Biochemist: The target is the HTH-type transcriptional repressor KstR2 from Bacillaceae.

Target sequence: MEKSQANRKDPEWTKSRILNVAQQLFMEKGYRAVTTREIAAQCEITQPALYYHYSDKQSLYIAMLERFVSHIQKRIHVVGDGTIAERLEGMLEVLSAEHPTSMMMMVHDILVEFKEENRKRIFSLWKETYLDPFIKIFEEMQKEGMLRESIQPEDAARFCLLTLGQTMSQWKEKPKTLAGQYSLLVDLILNGTTKY

Starting minibinder: PSEEFLEKMFSIFFLIMLMVGNEKQFNKVWDAMKPYFPYVFGEKGGPNMTWEDEKEIIDHLSDKLSKLLSGELSIEEVADELKEFIEKFAQ

Structure prediction before any mutation:
């Protein structure tokens, strides 16, 4: 009901509010159509107050991407209680559930609007979202002696990502449920990578 | 450009990007993909792109994705060929 005075003065509360508004506007209208004035107005703050937290529109967009990636990573972390097969299946389901339309708009905005200086951070976000979770699984297999000695974790992760991409590109429409859809693919991947 | 063209192009680029394993490859693929976007969003005559132009681009992208997935071409080679194609296409 009532917001605490400490919460309204907390920089993290203000940043979260800014990012919520920014995410809504960027996803609705696209990067170019959104202004920092509009974001500040919806947050009920001044533009100088907005700039205190985010130095420009690109920095704000990247911060929104960072939070989006963190949300996906959190969902992947929750899947992490199970067999390696169950974890891989759950990770594929989380990644497949993200809307392709939203991803296409984000890719467009990033490629068209962002300068070369932001590429390192964007690569890090991409790597953290798609590559690193799979590398971690195969590194765990390697540490437990379960990964075939000829296979490096990153190579196994790349093969897994290739398989995900193939199944995504072949969809005419998204299934209502993704549960169990990846069971055969995960079984094939694990039988190909597991030490006897 | 048609909705089908947009969907196919973005799907193929997404699949190619999934194969990127390091920052150098990421930058190279980024540089190879970026020149395609003026044709998509009308920055270099996009509304005048014919159905035949769209098919030619998609056929090229599909061929390079296929060769990447089969292992015939590396991600670096695919990026080079994507860049060479769009430069020749624009001439």

Structural biologist: However plausible, these structures and binding effects are predictions, not measurements.

Biochemist: What does the binder swap Glu23Arg do?

Structural biologist: The modelled interaction gets much weaker. Glu23, in helix 2, lies against the target's Lys120 and Phe123, whereas the arginine design cannot be placed reliably. Repulsion from Lys120 is a likely cause. The start remains the parent sequence, the one we build on.

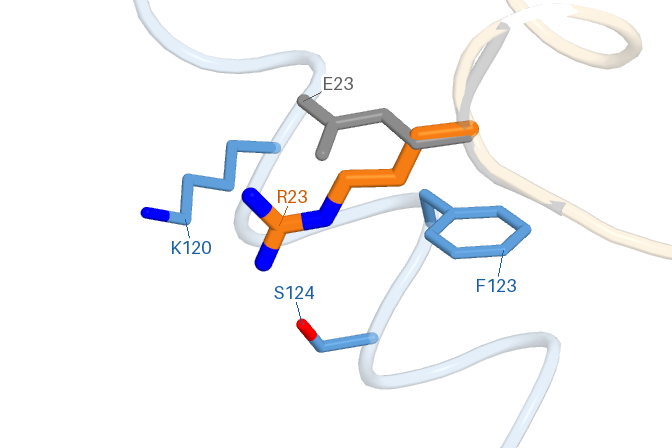
Glu23Arg laid onto the parent's pose, with the old side chain gray, the new one orange, and target Lys120, Phe123 and Ser124 blue. Dashes in these pictures mark polar contacts in a single prediction; the text follows the consensus of the predictions, so the two can differ.

Biochemist: And Leu15Lys, in helix 1?

Structural biologist: It comes out ahead in the prediction and becomes the parent sequence. Leucine touches target Gly165, while lysine rests on target Leu162. Its long stem may supply nonpolar contact while the charged tip stays in water.

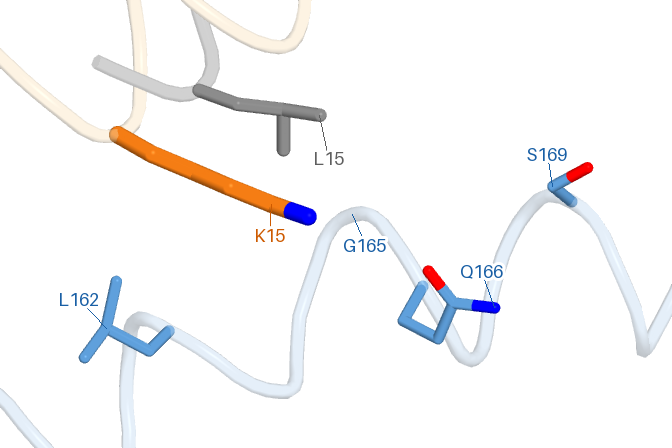
Leu15Lys beside target Leu162, Gly165 and Gln166.

Biochemist: What about Trp30Met, in helix 2?

Structural biologist: Predicted binding is about the same, so tryptophan stays. Its rings touch target Ile110, Leu111, Phe114, Arg119 and Ile122, and it hydrogen-bonds to the Leu111 backbone. Methionine retains only packing against Leu111. Elsewhere, binder Phe41 reaches target Met105, and binder Lys34 approaches the similarly charged target Arg119. These contacts don't readily explain why so little changes.

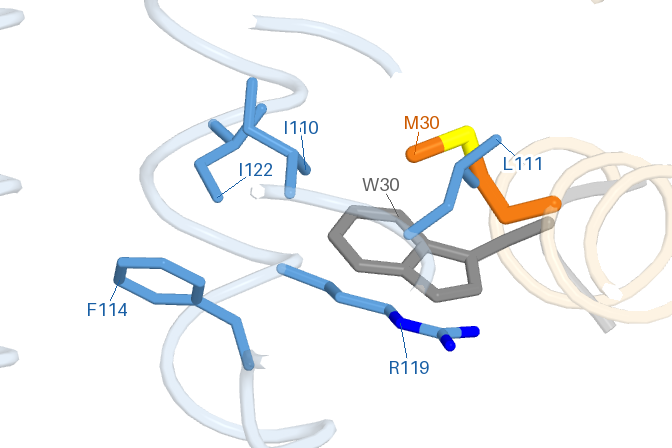
Trp30Met among target Ile110, Leu111, Phe114, Arg119 and Ile122.

Biochemist: How does Lys15Arg fare?

Structural biologist: It is a better predicted binder, and we carry it forward. Arginine keeps target Leu162 and adds Gly165, so its reach may combine what lysine and leucine each offer. Binder Glu7 and Phe10 also meet target Pro100, and binder Met9 meets target Met104, though binder Met19 leaves target Arg158.

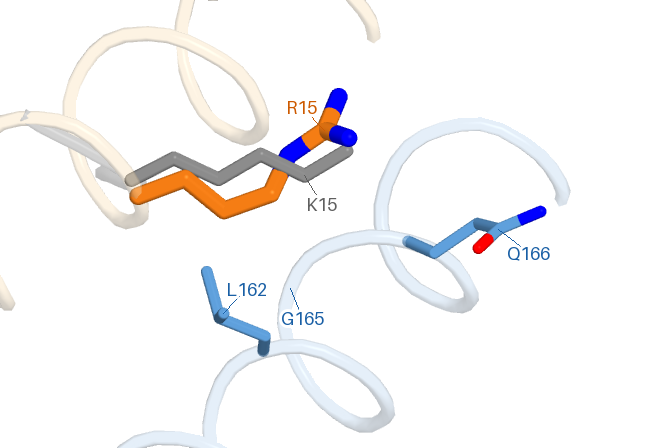
Lys15Arg beside target Leu162, Gly165 and Gln166.

Biochemist: What happens with Glu7Arg?

Structural biologist: The prediction is roughly level, and the parent sequence stands. This helix 1 position trades target Pro100 for Ser169 and Trp171, hydrogen-bonding to both backbones. Binder Arg15 gains a hydrogen bond to target Gln166, but binder Glu3 and Phe14 lose target Lys172 and Leu164, respectively. The gains and losses may cancel.

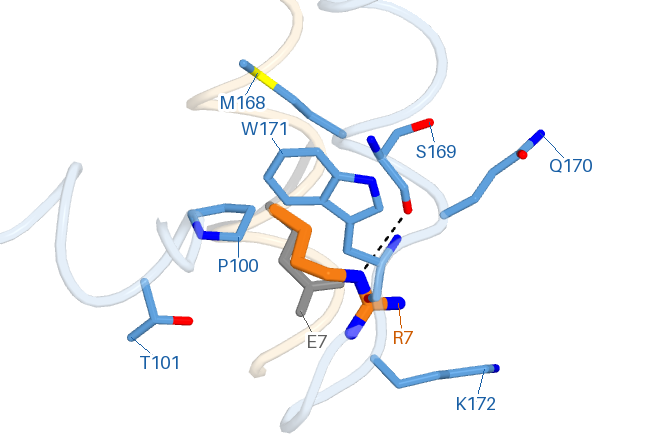
Glu7Arg near target Pro100, Ser169 and Trp171.

Biochemist: And Phe26Val?

Structural biologist: That design falls far behind in the prediction and is dropped. From helix 2, Phe26 nestles against target Arg119, Ile122 and Phe123; with valine, no dependable arrangement of the complex emerges. Valine is probably too short to span that largely nonpolar surface.

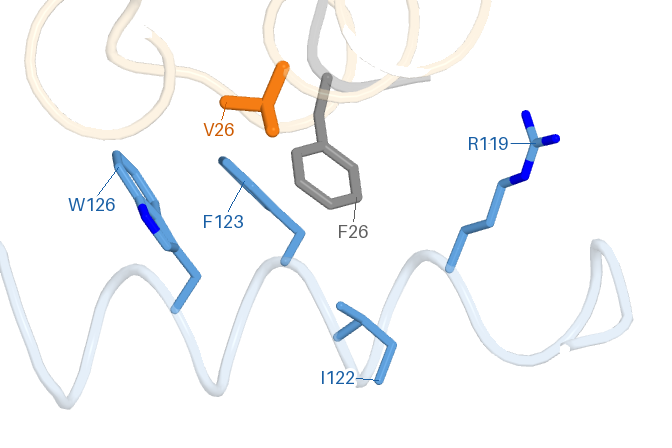
Phe26Val laid onto the parent's pose, with target Arg119, Ile122 and Phe123.

Biochemist: What does Trp30Phe give?

Structural biologist: A poorer predicted binder, so we keep tryptophan. Phenylalanine holds target Leu111 and Arg119 but loses Ile110 and Ile122. Binder Phe26 also loses Arg119, although binder Arg15 hydrogen-bonds to target Gln166. Since methionine is tolerated, size alone cannot explain this; perhaps a flexible chain adapts where a smaller rigid ring cannot.

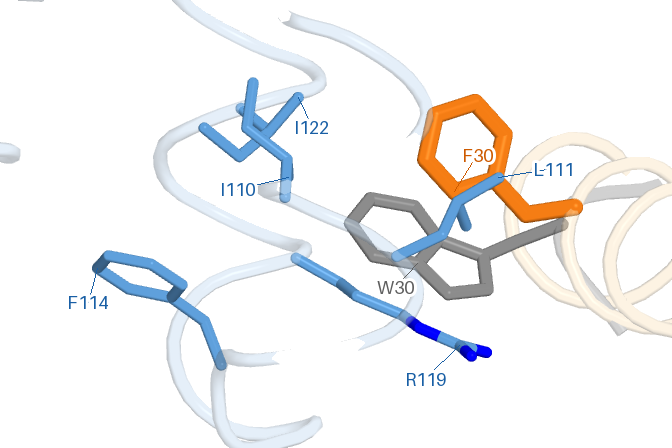
Trp30Phe among target Ile110, Leu111, Arg119 and Ile122.

Biochemist: How about Phe10Val, in helix 1?

Structural biologist: The modelled interaction gets far weaker, and Phe10 stays. The ring sits among target Pro100, Met103, Met104 and Met168, while valine reaches only Met104 and Val107. Binder Glu7, Met9 and Ser11 lose contacts too. Methionines mould well around aromatic rings, so phenylalanine may seat this whole stretch of helix.

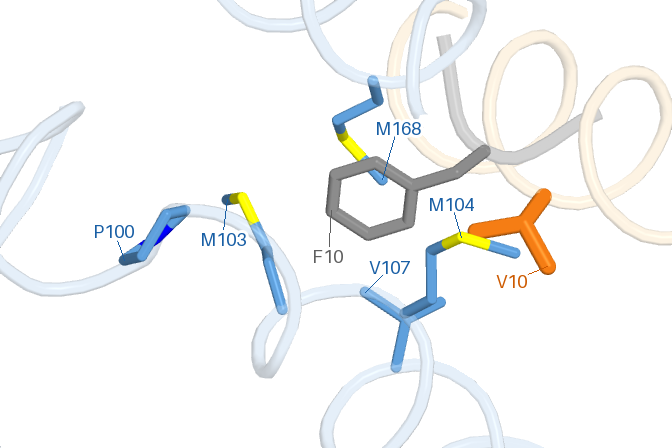
Phe10Val among target Pro100, Met103, Met104, Val107 and Met168.

Biochemist: And Glu23Val?

Structural biologist: It roughly ties in the prediction, leaving the parent sequence unchanged. Valine keeps target Phe123 and gives up Lys120, while helix 1 contacts shift around target Pro100 and Met104. The negative charge therefore seems dispensable, and arginine's problem is more likely its positive charge or length.

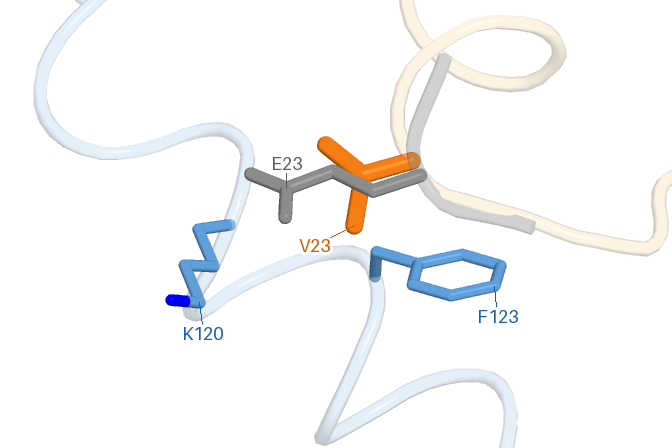
Glu23Val beside target Lys120 and Phe123.

Biochemist: What comes of Leu18Val?

Structural biologist: The modelled interaction gets stronger, making this the parent sequence. Both side chains, late in helix 1, touch target Trp126, Leu161 and Leu162, and the backbone hydrogen bond to target Arg158 persists. Valine also rests against Arg158. Binder Phe14 gains target Leu161, and binder Glu3 and Glu7 gain target His99. The shorter side chain may let the helix settle closer.

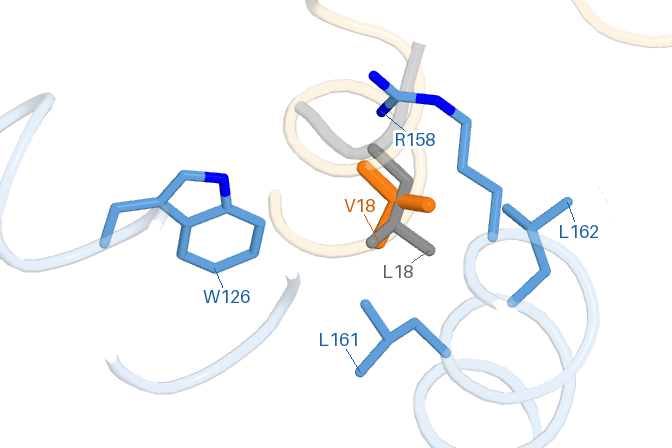
Leu18Val among target Trp126, Arg158, Leu161 and Leu162.

Biochemist: Where does Phe10Arg land?

Structural biologist: Behind in the prediction, so it is set aside. Arginine keeps target Met104 and Met168 and hydrogen-bonds to the latter's backbone, but loses Pro100 and Met103. Binder Glu3 and Leu6 also part from target His99 and Thr101. The new bond apparently cannot replace the ring's nonpolar fit.

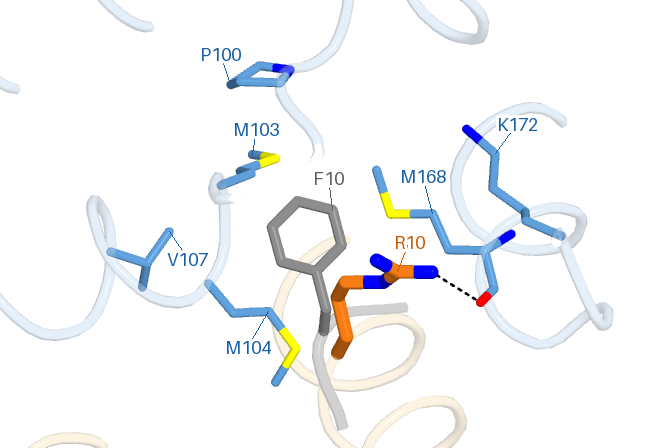
Phe10Arg among target Pro100, Met103, Met104 and Met168.

Biochemist: What about Leu69Tyr, in helix 3?

Structural biologist: It is a poorer predicted binder, and leucine stays. Either residue touches target Leu162, so the contacts don't explain the difference.

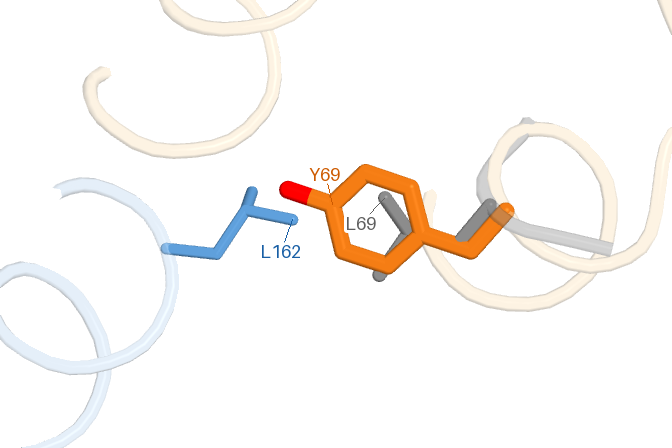
Leu69Tyr beside target Leu162.

Biochemist: And Lys8Asn?

Structural biologist: Predicted binding hardly moves, and we retain lysine. Both residues only graze target Ser169 from helix 1, which suggests a peripheral position. Binder Glu3 loses its packing against target His99 without evident cost.

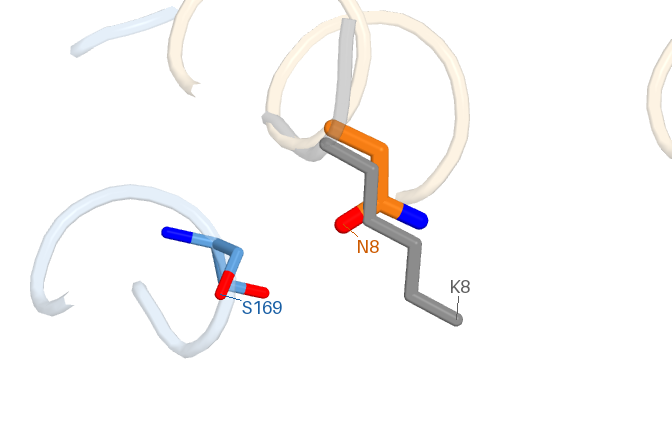
Lys8Asn near target Ser169.

Biochemist: How does Val18Tyr compare?

Structural biologist: It comes out far behind in the prediction, so valine remains. Tyrosine keeps target Trp126, Leu161 and Leu162 and the backbone bond to Arg158, but no longer packs against that arginine. Binder Phe14 gains target Val107, while binder Glu3 and Leu6 lose target His99 and Thr101. With valine ahead of leucine too, bulk here probably displaces the helix.

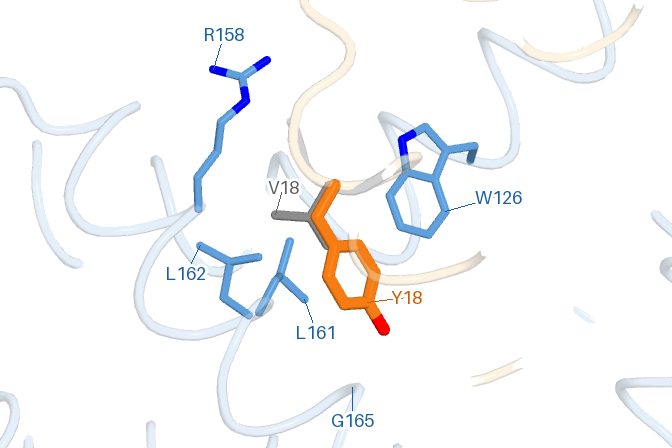
Val18Tyr among target Trp126, Arg158, Leu161 and Leu162.

Biochemist: What does Glu3Thr do?

Structural biologist: The modelled interaction is essentially unchanged, so the parent sequence stands. Early in helix 1, Glu3 touches and hydrogen-bonds to target His99, whereas threonine merely brushes His99 and Thr101. That bond may be worth little because water competes for it.

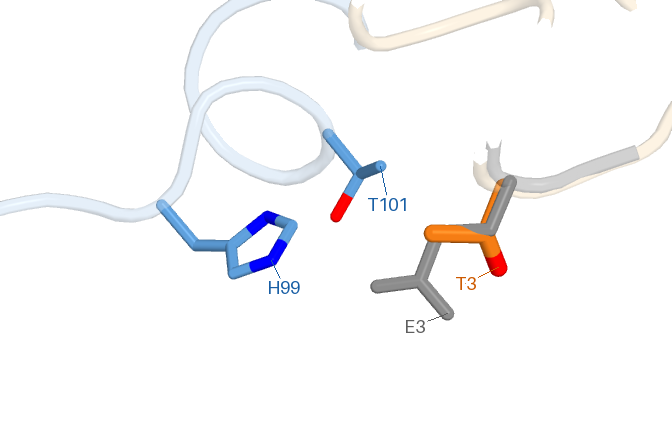
Glu3Thr near target His99 and Thr101.

Biochemist: And Glu3Pro?

Structural biologist: It is also about level in the prediction and is not adopted. Proline loses target His99 and only skims Thr101. A helix's first turn often accommodates proline, which may explain the tolerance.

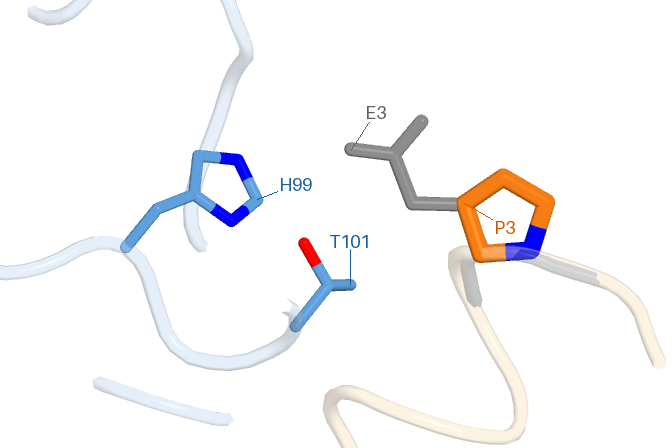
Glu3Pro near target His99 and Thr101.

Biochemist: Which design is best overall?

Structural biologist: Leu15Arg + Leu18Val, a far better predicted binder than the start, with a confidently modelled interface.

Its sequence: PSEEFLEKMFSIFFRIMVMVGNEKQFNKVWDAMKPYFPYVFGEKGGPNMTWEDEKEIIDHLSDKLSKLLSGELSIEEVADELKEFIEKFAQ

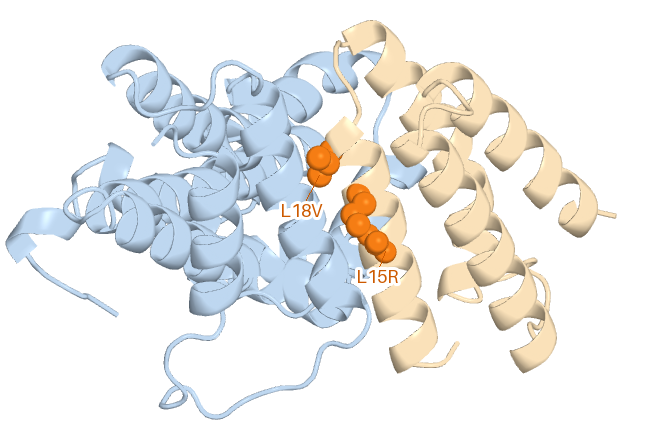
The final complex, target pale blue and binder pale orange, with the Leu15Arg + Leu18Val side chains as orange spheres.

Biochemist: What does this target want from a binder?

Structural biologist: The predictions favor a largely nonpolar face on two helices, anchored by aromatic rings: binder Phe10 among target Met103, Met104 and Met168, and binder Phe26 against target Ile122 and Phe123. Binder position 18 does best with compact valine beside target Trp126 and Leu161. Position 15 suits a long, polar-tipped arginine, which in the final model lies along target Leu162 and Gly165 and hydrogen-bonds to Gln166. Position 30 accepts tryptophan or methionine against target Leu111, while positions 3, 7 and 8 tolerate the swaps tried.

On the binder, the predictions argue against valine at 10 or 26, arginine at 10 or 23, tyrosine at 18 or 69, and phenylalanine at 30. Overall, they favor side chains that fit the target's nonpolar patches over extra hydrogen bonds at the edge.